# Antibody Fv against a YCII-related domain-containing protein

The starting design is an antibody Fv, made of a heavy chain (HC) and a light chain (LC), that sits mainly on a helical stretch of a YCII-related domain-containing protein. All structures and binding effects here are computed, not measured, and may be mistaken.

Target: MYYALFYDYVPGILERRGPFRPGHLDLVRAHHERGELLMAGAWGEPVDGALFIFKADGPETIEAFVESDPYVKNGLVVAHRIRQWNVVTGGGEQ

Starting design: VH: QVQLQESGPGLVKPSETLSLTCSISGVSMSGYYWSWIRQSPGKGLEWIGYIFSTGTAYYNPSLKSRLTISVDTSKNQFSLKITSVTAADTAVYYCASFTDSTYDAFQYWGQGTPVTVSS VL: EIVLTQSPATLSVSPGGRASLSCRASQSVMNLLSWYQQKPGQAPRLVIYGASNRATDISPRFSGSRSGTDFNLTISRMQSGDFAVYFCQQSFSESITFGQGTKLEIK

Backbone model:
Amino acid sequence: MYYALFYDYVPGILERRGPFRPGHLDLVRAHHERGELLMAGAWGEPVDGALFIFKADGPETIEAFVESDPYVKNGLVVAHRIRQWNVVTGGGEQ
Amino acid sequence: QVQLQESGPGLVKPSETLSLTCSISGVSMSGYYWSWIRQSPGKGLEWIGYIFSTGTAYYNPSLKSRLTISVDTSKNQFSLKITSVTAADTAVYYCASFTDSTYDAFQYWGQGTPVTVSS
Amino acid sequence: EIVLTQSPATLSVSPGGRASLSCRASQSVMNLLSWYQQKPGQAPRLVIYGASNRATDISPRFSGSRSGTDFNLTISRMQSGDFAVYFCQQSFSESITFGQGTKLEIK
Repeated sequence: MYYALFYDYVPGILERRGPFRPGHLDLVRAHHERGELLMAGAWGEPVDGALFIFKADGPETIEAFVESDPYVKNGLVVAHRIRQWNVVTGGGEQ
Repeated sequence: QVQLQESGPGLVKPSETLSLTCSISGVSMSGYYWSWIRQSPGKGLEWIGYIFSTGTAYYNPSLKSRLTISVDTSKNQFSLKITSVTAADTAVYYCASFTDSTYDAFQYWGQGTPVTVSS
Repeated sequence: EIVLTQSPATLSVSPGGRASLSCRASQSVMNLLSWYQQKPGQAPRLVIYGASNRATDISPRFSGSRSGTDFNLTISRMQSGDFAVYFCQQSFSESITFGQGTKLEIK
């Protein structure tokens, strides 16, 4: 099943994330290598948010990602949302 | 329209301080990583560090003890100092920049300025 | 530190031919890998970012790809302006690193 995770970042995220970026990217890489996280990226100019696309059996995988994320633990994410995403086209076949 | 230009002495004596400035035009400094990169014949391209318009700087750990990167937003400039230079610091020095939107890839580069450390 | 190993060190290609340049990362860098072209006496020029996205004004003859920790830059229908040194660069780790370069020269 596909899920979308949305982050809203604090102002000044590019400068403030520095100490936590290695741990955040390792978390992203680990979930990607397990086949759970399909896509991850940021948006905004300046950057003010991110989108993570998961394939998982339920939202628990995404909730664990959020709880483990150094960005969330250190107050860089002001809000997050987890939404089940009904894919009509694109996404992995099989 | 974004332009970067390095300036500073091309010759520095061993044990002295290398000092360079990068002048920026065509963009406000906020939202960018303002970076120094050097290139030597034997070592290739080496990232030195970057600074934000707020003055927050990050350095290559192998060089960190000798580095200072500074910013002056009123002049649209940032600078590099490397103390206690040796022949190993002889290189072409580039200023460069990126944003998150280019996957942290260096979109903008200066022309480069050669610096020789000679005893 | 993440080491980027480029191969071959030198690649000879006839004009109109096809070049494939390799960059291997010592660990996963996801898509945070870029390619640069450098001609003698010039600064590097961004060619590919995010493993496969062409930079502004880069010909569709250039393409980038990723398979795990292996990355390739492919240049089809080689033109005179494509003969240069090419570098890969990763930004996954807090310490940015570059590959040692591949010289692409006329056969």

Numbering is sequential along each chain and follows no antibody scheme. HC Y33, F52, T54 and Y58 gather around target L14, E15, R17 and G18, while HC D100 and D104 form salt bridges with target R17 and R21 respectively. The backbone of LC S91 and F92 hydrogen-bonds to target R21. LC S28, M30, F92 and E94 lie along target P22, L25, V28 and R29. Each round edits the running best, initially this design.

Round 1. HC F52W enlarges a CDR-H2 ring that rests on target L14 and E15. The bottom line is much poorer predicted binding. The variant has no reliable pose, so its contacts are unknown, but the indole may be too broad for this spot.

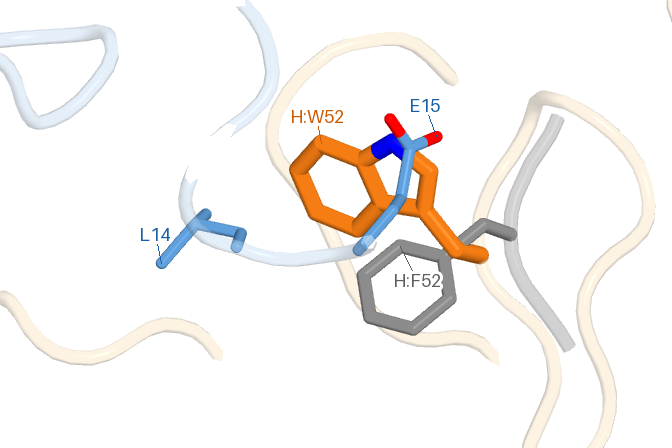
HC F52W laid onto the earlier pose by target L14 and E15, with the old side chain gray, the new one orange and target residues blue. In every panel, a dashed line is a polar contact in that particular model; the text follows the consensus of the predictions, so the two can differ.

Round 2. LC E94T replaces a CDR-L3 glutamate that lies against target P22. Adding it should make binding weaker. No dependable pose emerges. Losing the charge or adding a branch near the backbone could be responsible, though the old contact explains neither.

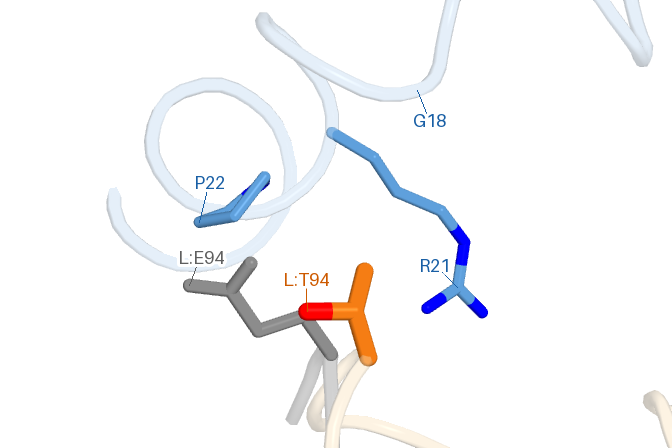
LC E94T laid onto the earlier pose near target G18, R21 and P22.

Round 3. LC M30Y puts a ring in CDR-L1 where methionine meets target V28 and R29. With this edit, predicted binding goes down sharply. The complex cannot be placed with confidence. A flexible methionine can mold itself to a helix surface, which a rigid tyrosine probably cannot do here.

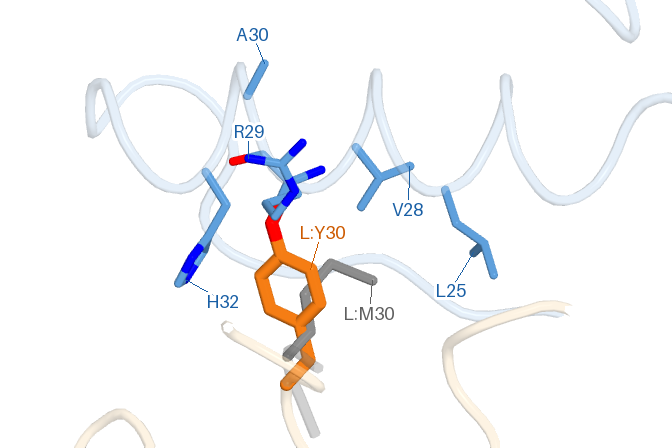
LC M30Y with target L25, V28, R29, A30 and H32.

Round 4. HC D104E lengthens the CDR-H3 acid that pairs with target R21. Predicted affinity is higher than for the running best, and the edit is kept. HC E104 bridges both target R17 and R21. HC S101 gains packing on target L14 and a backbone hydrogen bond to target R17, while HC D100 gives up target R17 and V47. The longer side chain may let the loop settle into a better position.

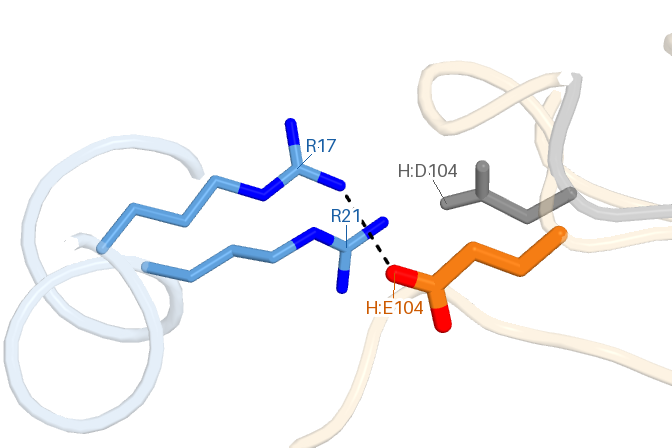
HC D104E with target R17 and R21.

Round 5. HC T56N changes a CDR-H2 threonine that leans on target E15. The predicted effect is strongly unfavorable. The asparagine only grazes target E15, HC Y33 loses its packing on target L14, and HC Y58 comes off target P19. Threonine's branched shape seems to help seat the neighboring aromatic rings.

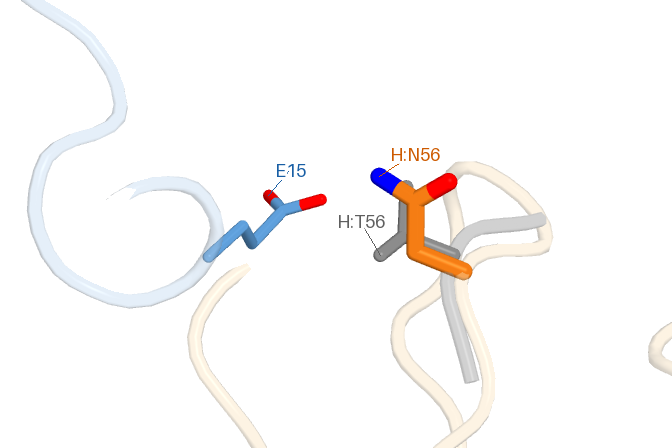
HC T56N beside target E15.

Round 6. HC F52Y adds a hydroxyl to the ring covering target L14 and E15. The modelled grip on the target loosens greatly, and no trustworthy pose remains. The hydroxyl may lack either room or a hydrogen-bond partner.

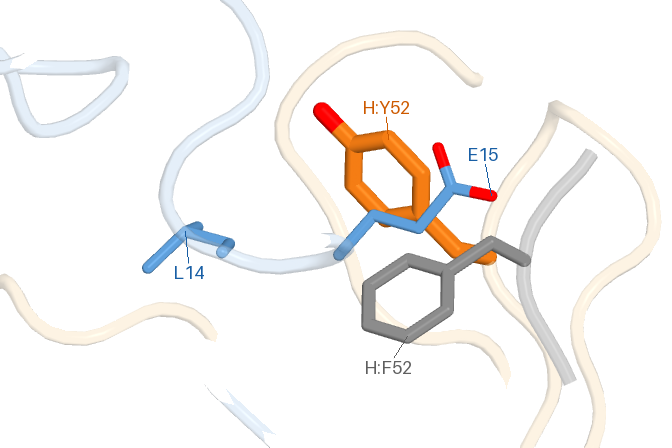
HC F52Y with target L14 and E15.

Round 7. HC F52L trades the same ring, on target L14 and E15, for a smaller aliphatic group. The upshot is far poorer predicted binding. With the pose uncertain, the best guess is that hydrophobicity alone is insufficient and the ring's flat face matters.

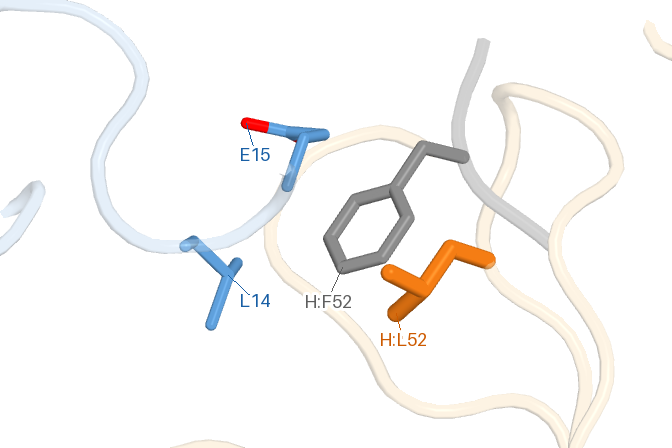
HC F52L next to target L14 and E15.

Round 8. HC F52R brings a positive charge to the position touching target L14 and E15. This should make binding much weaker. Arginine could in principle pair with target E15, but no convincing pose supports that. It is probably a poor cover for the nonpolar target L14.

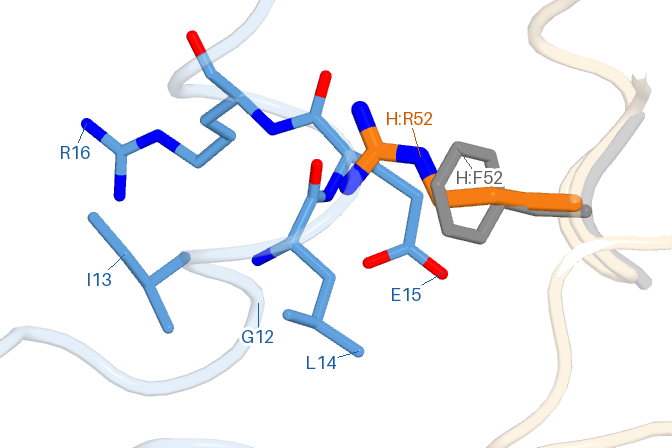
HC F52R laid onto the earlier pose along target G12, I13, L14, E15 and R16.

Round 9. HC S101F enlarges a CDR-H3 serine that touches target L14 and hydrogen-bonds through its backbone to target R17. Make this edit and predicted binding goes down. The phenylalanine keeps those contacts and also reaches target V47, so the contacts do not explain the loss. The loop may prefer a small polar residue.

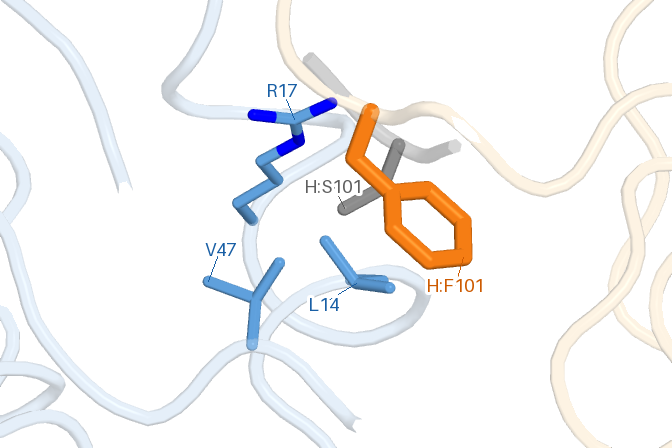
HC S101F with target L14, R17 and V47.

Round 10. LC F92W widens a CDR-L3 residue whose ring sits on target L25 and whose backbone bonds to target R21. Predicted affinity is far lower than for the running best. The pose becomes uncertain, perhaps because the larger ring pushes the loop away from the helix.

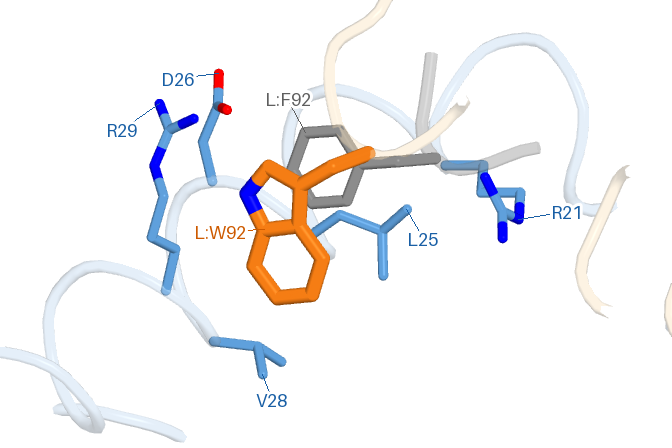
LC F92W with target R21, L25, D26, V28 and R29.

Round 11. HC F52A removes the ring that lies on target L14 and E15. The computed effect is highly unfavorable, and no reliable pose is found. A methyl group presumably leaves that surface uncovered.

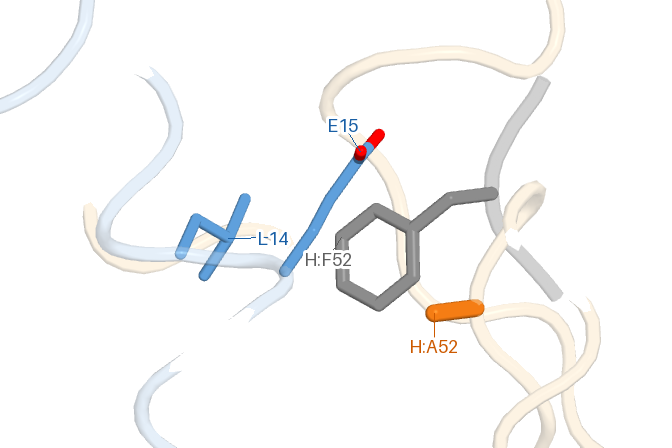
HC F52A with target L14 and E15.

Round 12. HC S101M puts a long, flexible side chain in place of the serine contacting target L14 and R17. The predicted grip loosens. The methionine loses those contacts and merely brushes target E45. As with phenylalanine, the result suggests that nonpolar bulk does not suit this position.

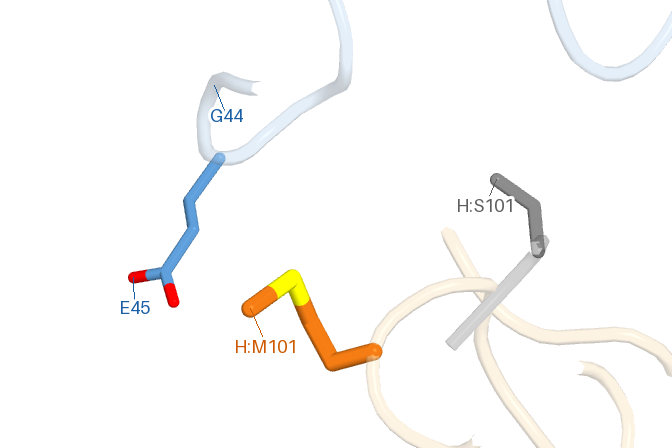
HC S101M near target G44 and E45, with the old binder laid onto the new pose.

Round 13. HC E104A trims away the acid bridging target R17 and R21. The net result is much poorer predicted binding, with no dependable pose. Alanine removes charge and bulk together, so this round cannot say which is missed.

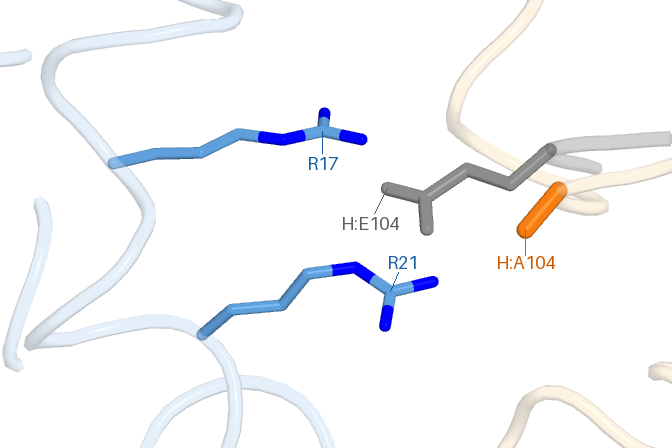
HC E104A with target R17 and R21.

Round 14. LC L32Y enlarges a CDR-L1 leucine that only skims target R21 and L25. Adding it is expected to weaken binding greatly. The variant cannot be placed reliably. Light contact need not mean spare room, and the ring may crowd the target or the adjacent binder loops.

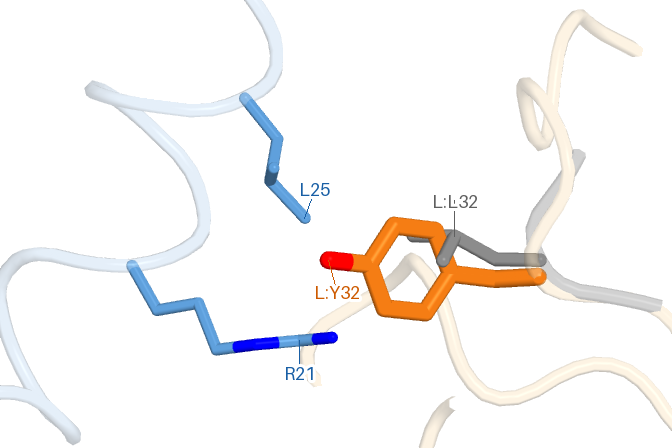
LC L32Y laid onto the earlier pose by target R21 and L25.

Round 15. LC Q27E adds a negative charge to a CDR-L1 position with no consistent target contact. With this edit, predicted binding goes up, and it joins HC D104E in the running best. LC E27 forms a salt bridge with target R29, and LC S28 gains a backbone hydrogen bond to the same arginine. Glutamate has nearly the shape of glutamine, so it likely adds attraction without disturbing the packing.

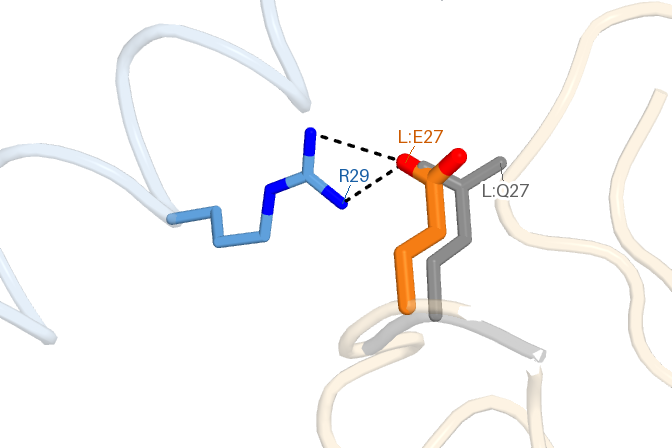
LC Q27E beside target R29.

Round 16. HC F52L is tried again, now alongside LC Q27E, replacing the ring on target L14 and E15. Predicted affinity is lower than for the running best. This time a pose holds, with leucine touching target E15 but not L14. HC Y58 loses its hydrogen bond to the target E15 backbone and its packing on target P19, and HC S101 leaves target L14. HC D100 regains target R17 and V47, and LC F92 picks up a backbone bond to target R21. These gains apparently do not repay the poorer cover around target L14.

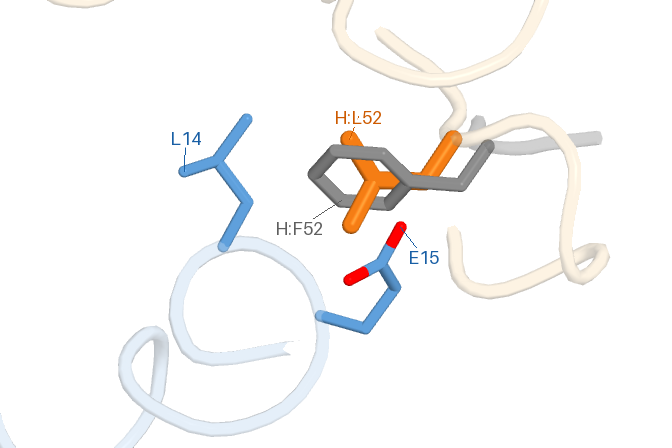
HC F52L with target L14 and E15.

Round 17. LC E94D shortens an acid that by now makes only faint contact with target P22. No real effect on binding is predicted, and the running best stays as it is. The aspartate rests against target P22, and LC F92 gains a backbone hydrogen bond to target R21. Set beside the threonine result, this hints that an acid of either length serves, although no salt bridge accounts for that.

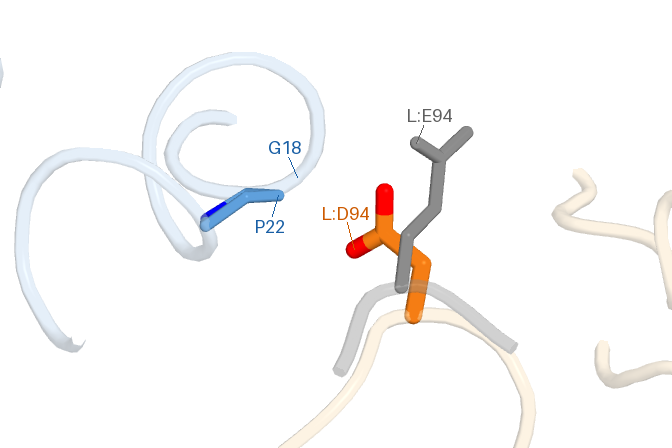
LC E94D near target G18 and P22.

Round 18. HC E104L swaps the acid paired with target R17 and R21 for a nonpolar side chain of similar size. The modelled grip tightens, and the edit is kept. Leucine forms no salt bridges and hardly meets either arginine. HC S101, however, gains hydrogen bonds to target E45 through its side chain and backbone, and to the backbone of target V47. Since glutamate improves on aspartate and alanine fares poorly, position 104 may need enough bulk to position CDR-H3 more than it needs charge. Removing an acid might also ease the loop's approach to target E45.

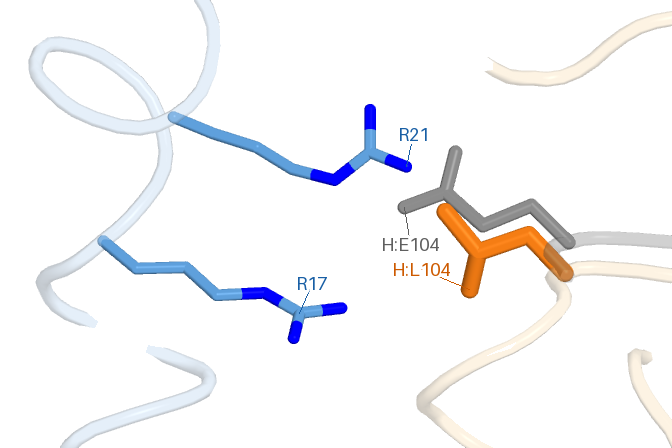
HC E104L with target R17 and R21.

The best design overall differs from the start by HC D104L, reached through glutamate, and LC Q27E. It is predicted to bind far better than the start, and its modelled interface is confident.

Final design: VH: QVQLQESGPGLVKPSETLSLTCSISGVSMSGYYWSWIRQSPGKGLEWIGYIFSTGTAYYNPSLKSRLTISVDTSKNQFSLKITSVTAADTAVYYCASFTDSTYLAFQYWGQGTPVTVSS VL: EIVLTQSPATLSVSPGGRASLSCRASESVMNLLSWYQQKPGQAPRLVIYGASNRATDISPRFSGSRSGTDFNLTISRMQSGDFAVYFCQQSFSESITFGQGTKLEIK

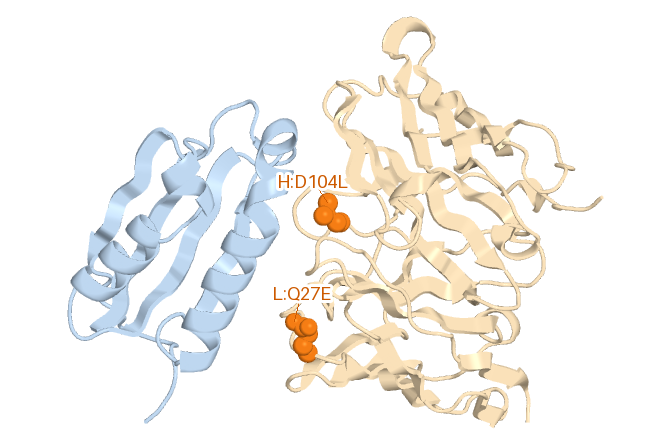
The final complex, with the target pale blue, the binder pale orange and the side chains that differ from the start as orange spheres.

## What this target wants from a binder

Around target L14 and E15, the predictions favor phenylalanine at HC 52 over every larger, smaller or more polar replacement tried. They also favor threonine over asparagine at HC 56. HC Y33, T54 and Y58 complete this patch, though they are not varied.

In CDR-H3, the predictions favor a small polar serine at HC 101, able to bond to target E45 and the V47 backbone, and a medium-sized side chain at HC 104. Leucine does best there, even beside target R17 and R21. HC D100 ends up close to the like charge of target E45, a possible liability that remains untested.

Along target L25, V28 and R29, the predictions favor keeping LC M30, L32 and F92 and placing an acid at LC 27 to pair with target R29. The backbone of LC S91 and F92 holds target R21, and either glutamate or aspartate suits LC 94 beside target P22.

The main things to avoid are bulkier aromatic rings at positions already touching the target, nonpolar bulk at HC 101, and cutting HC 52 or 104 back to alanine.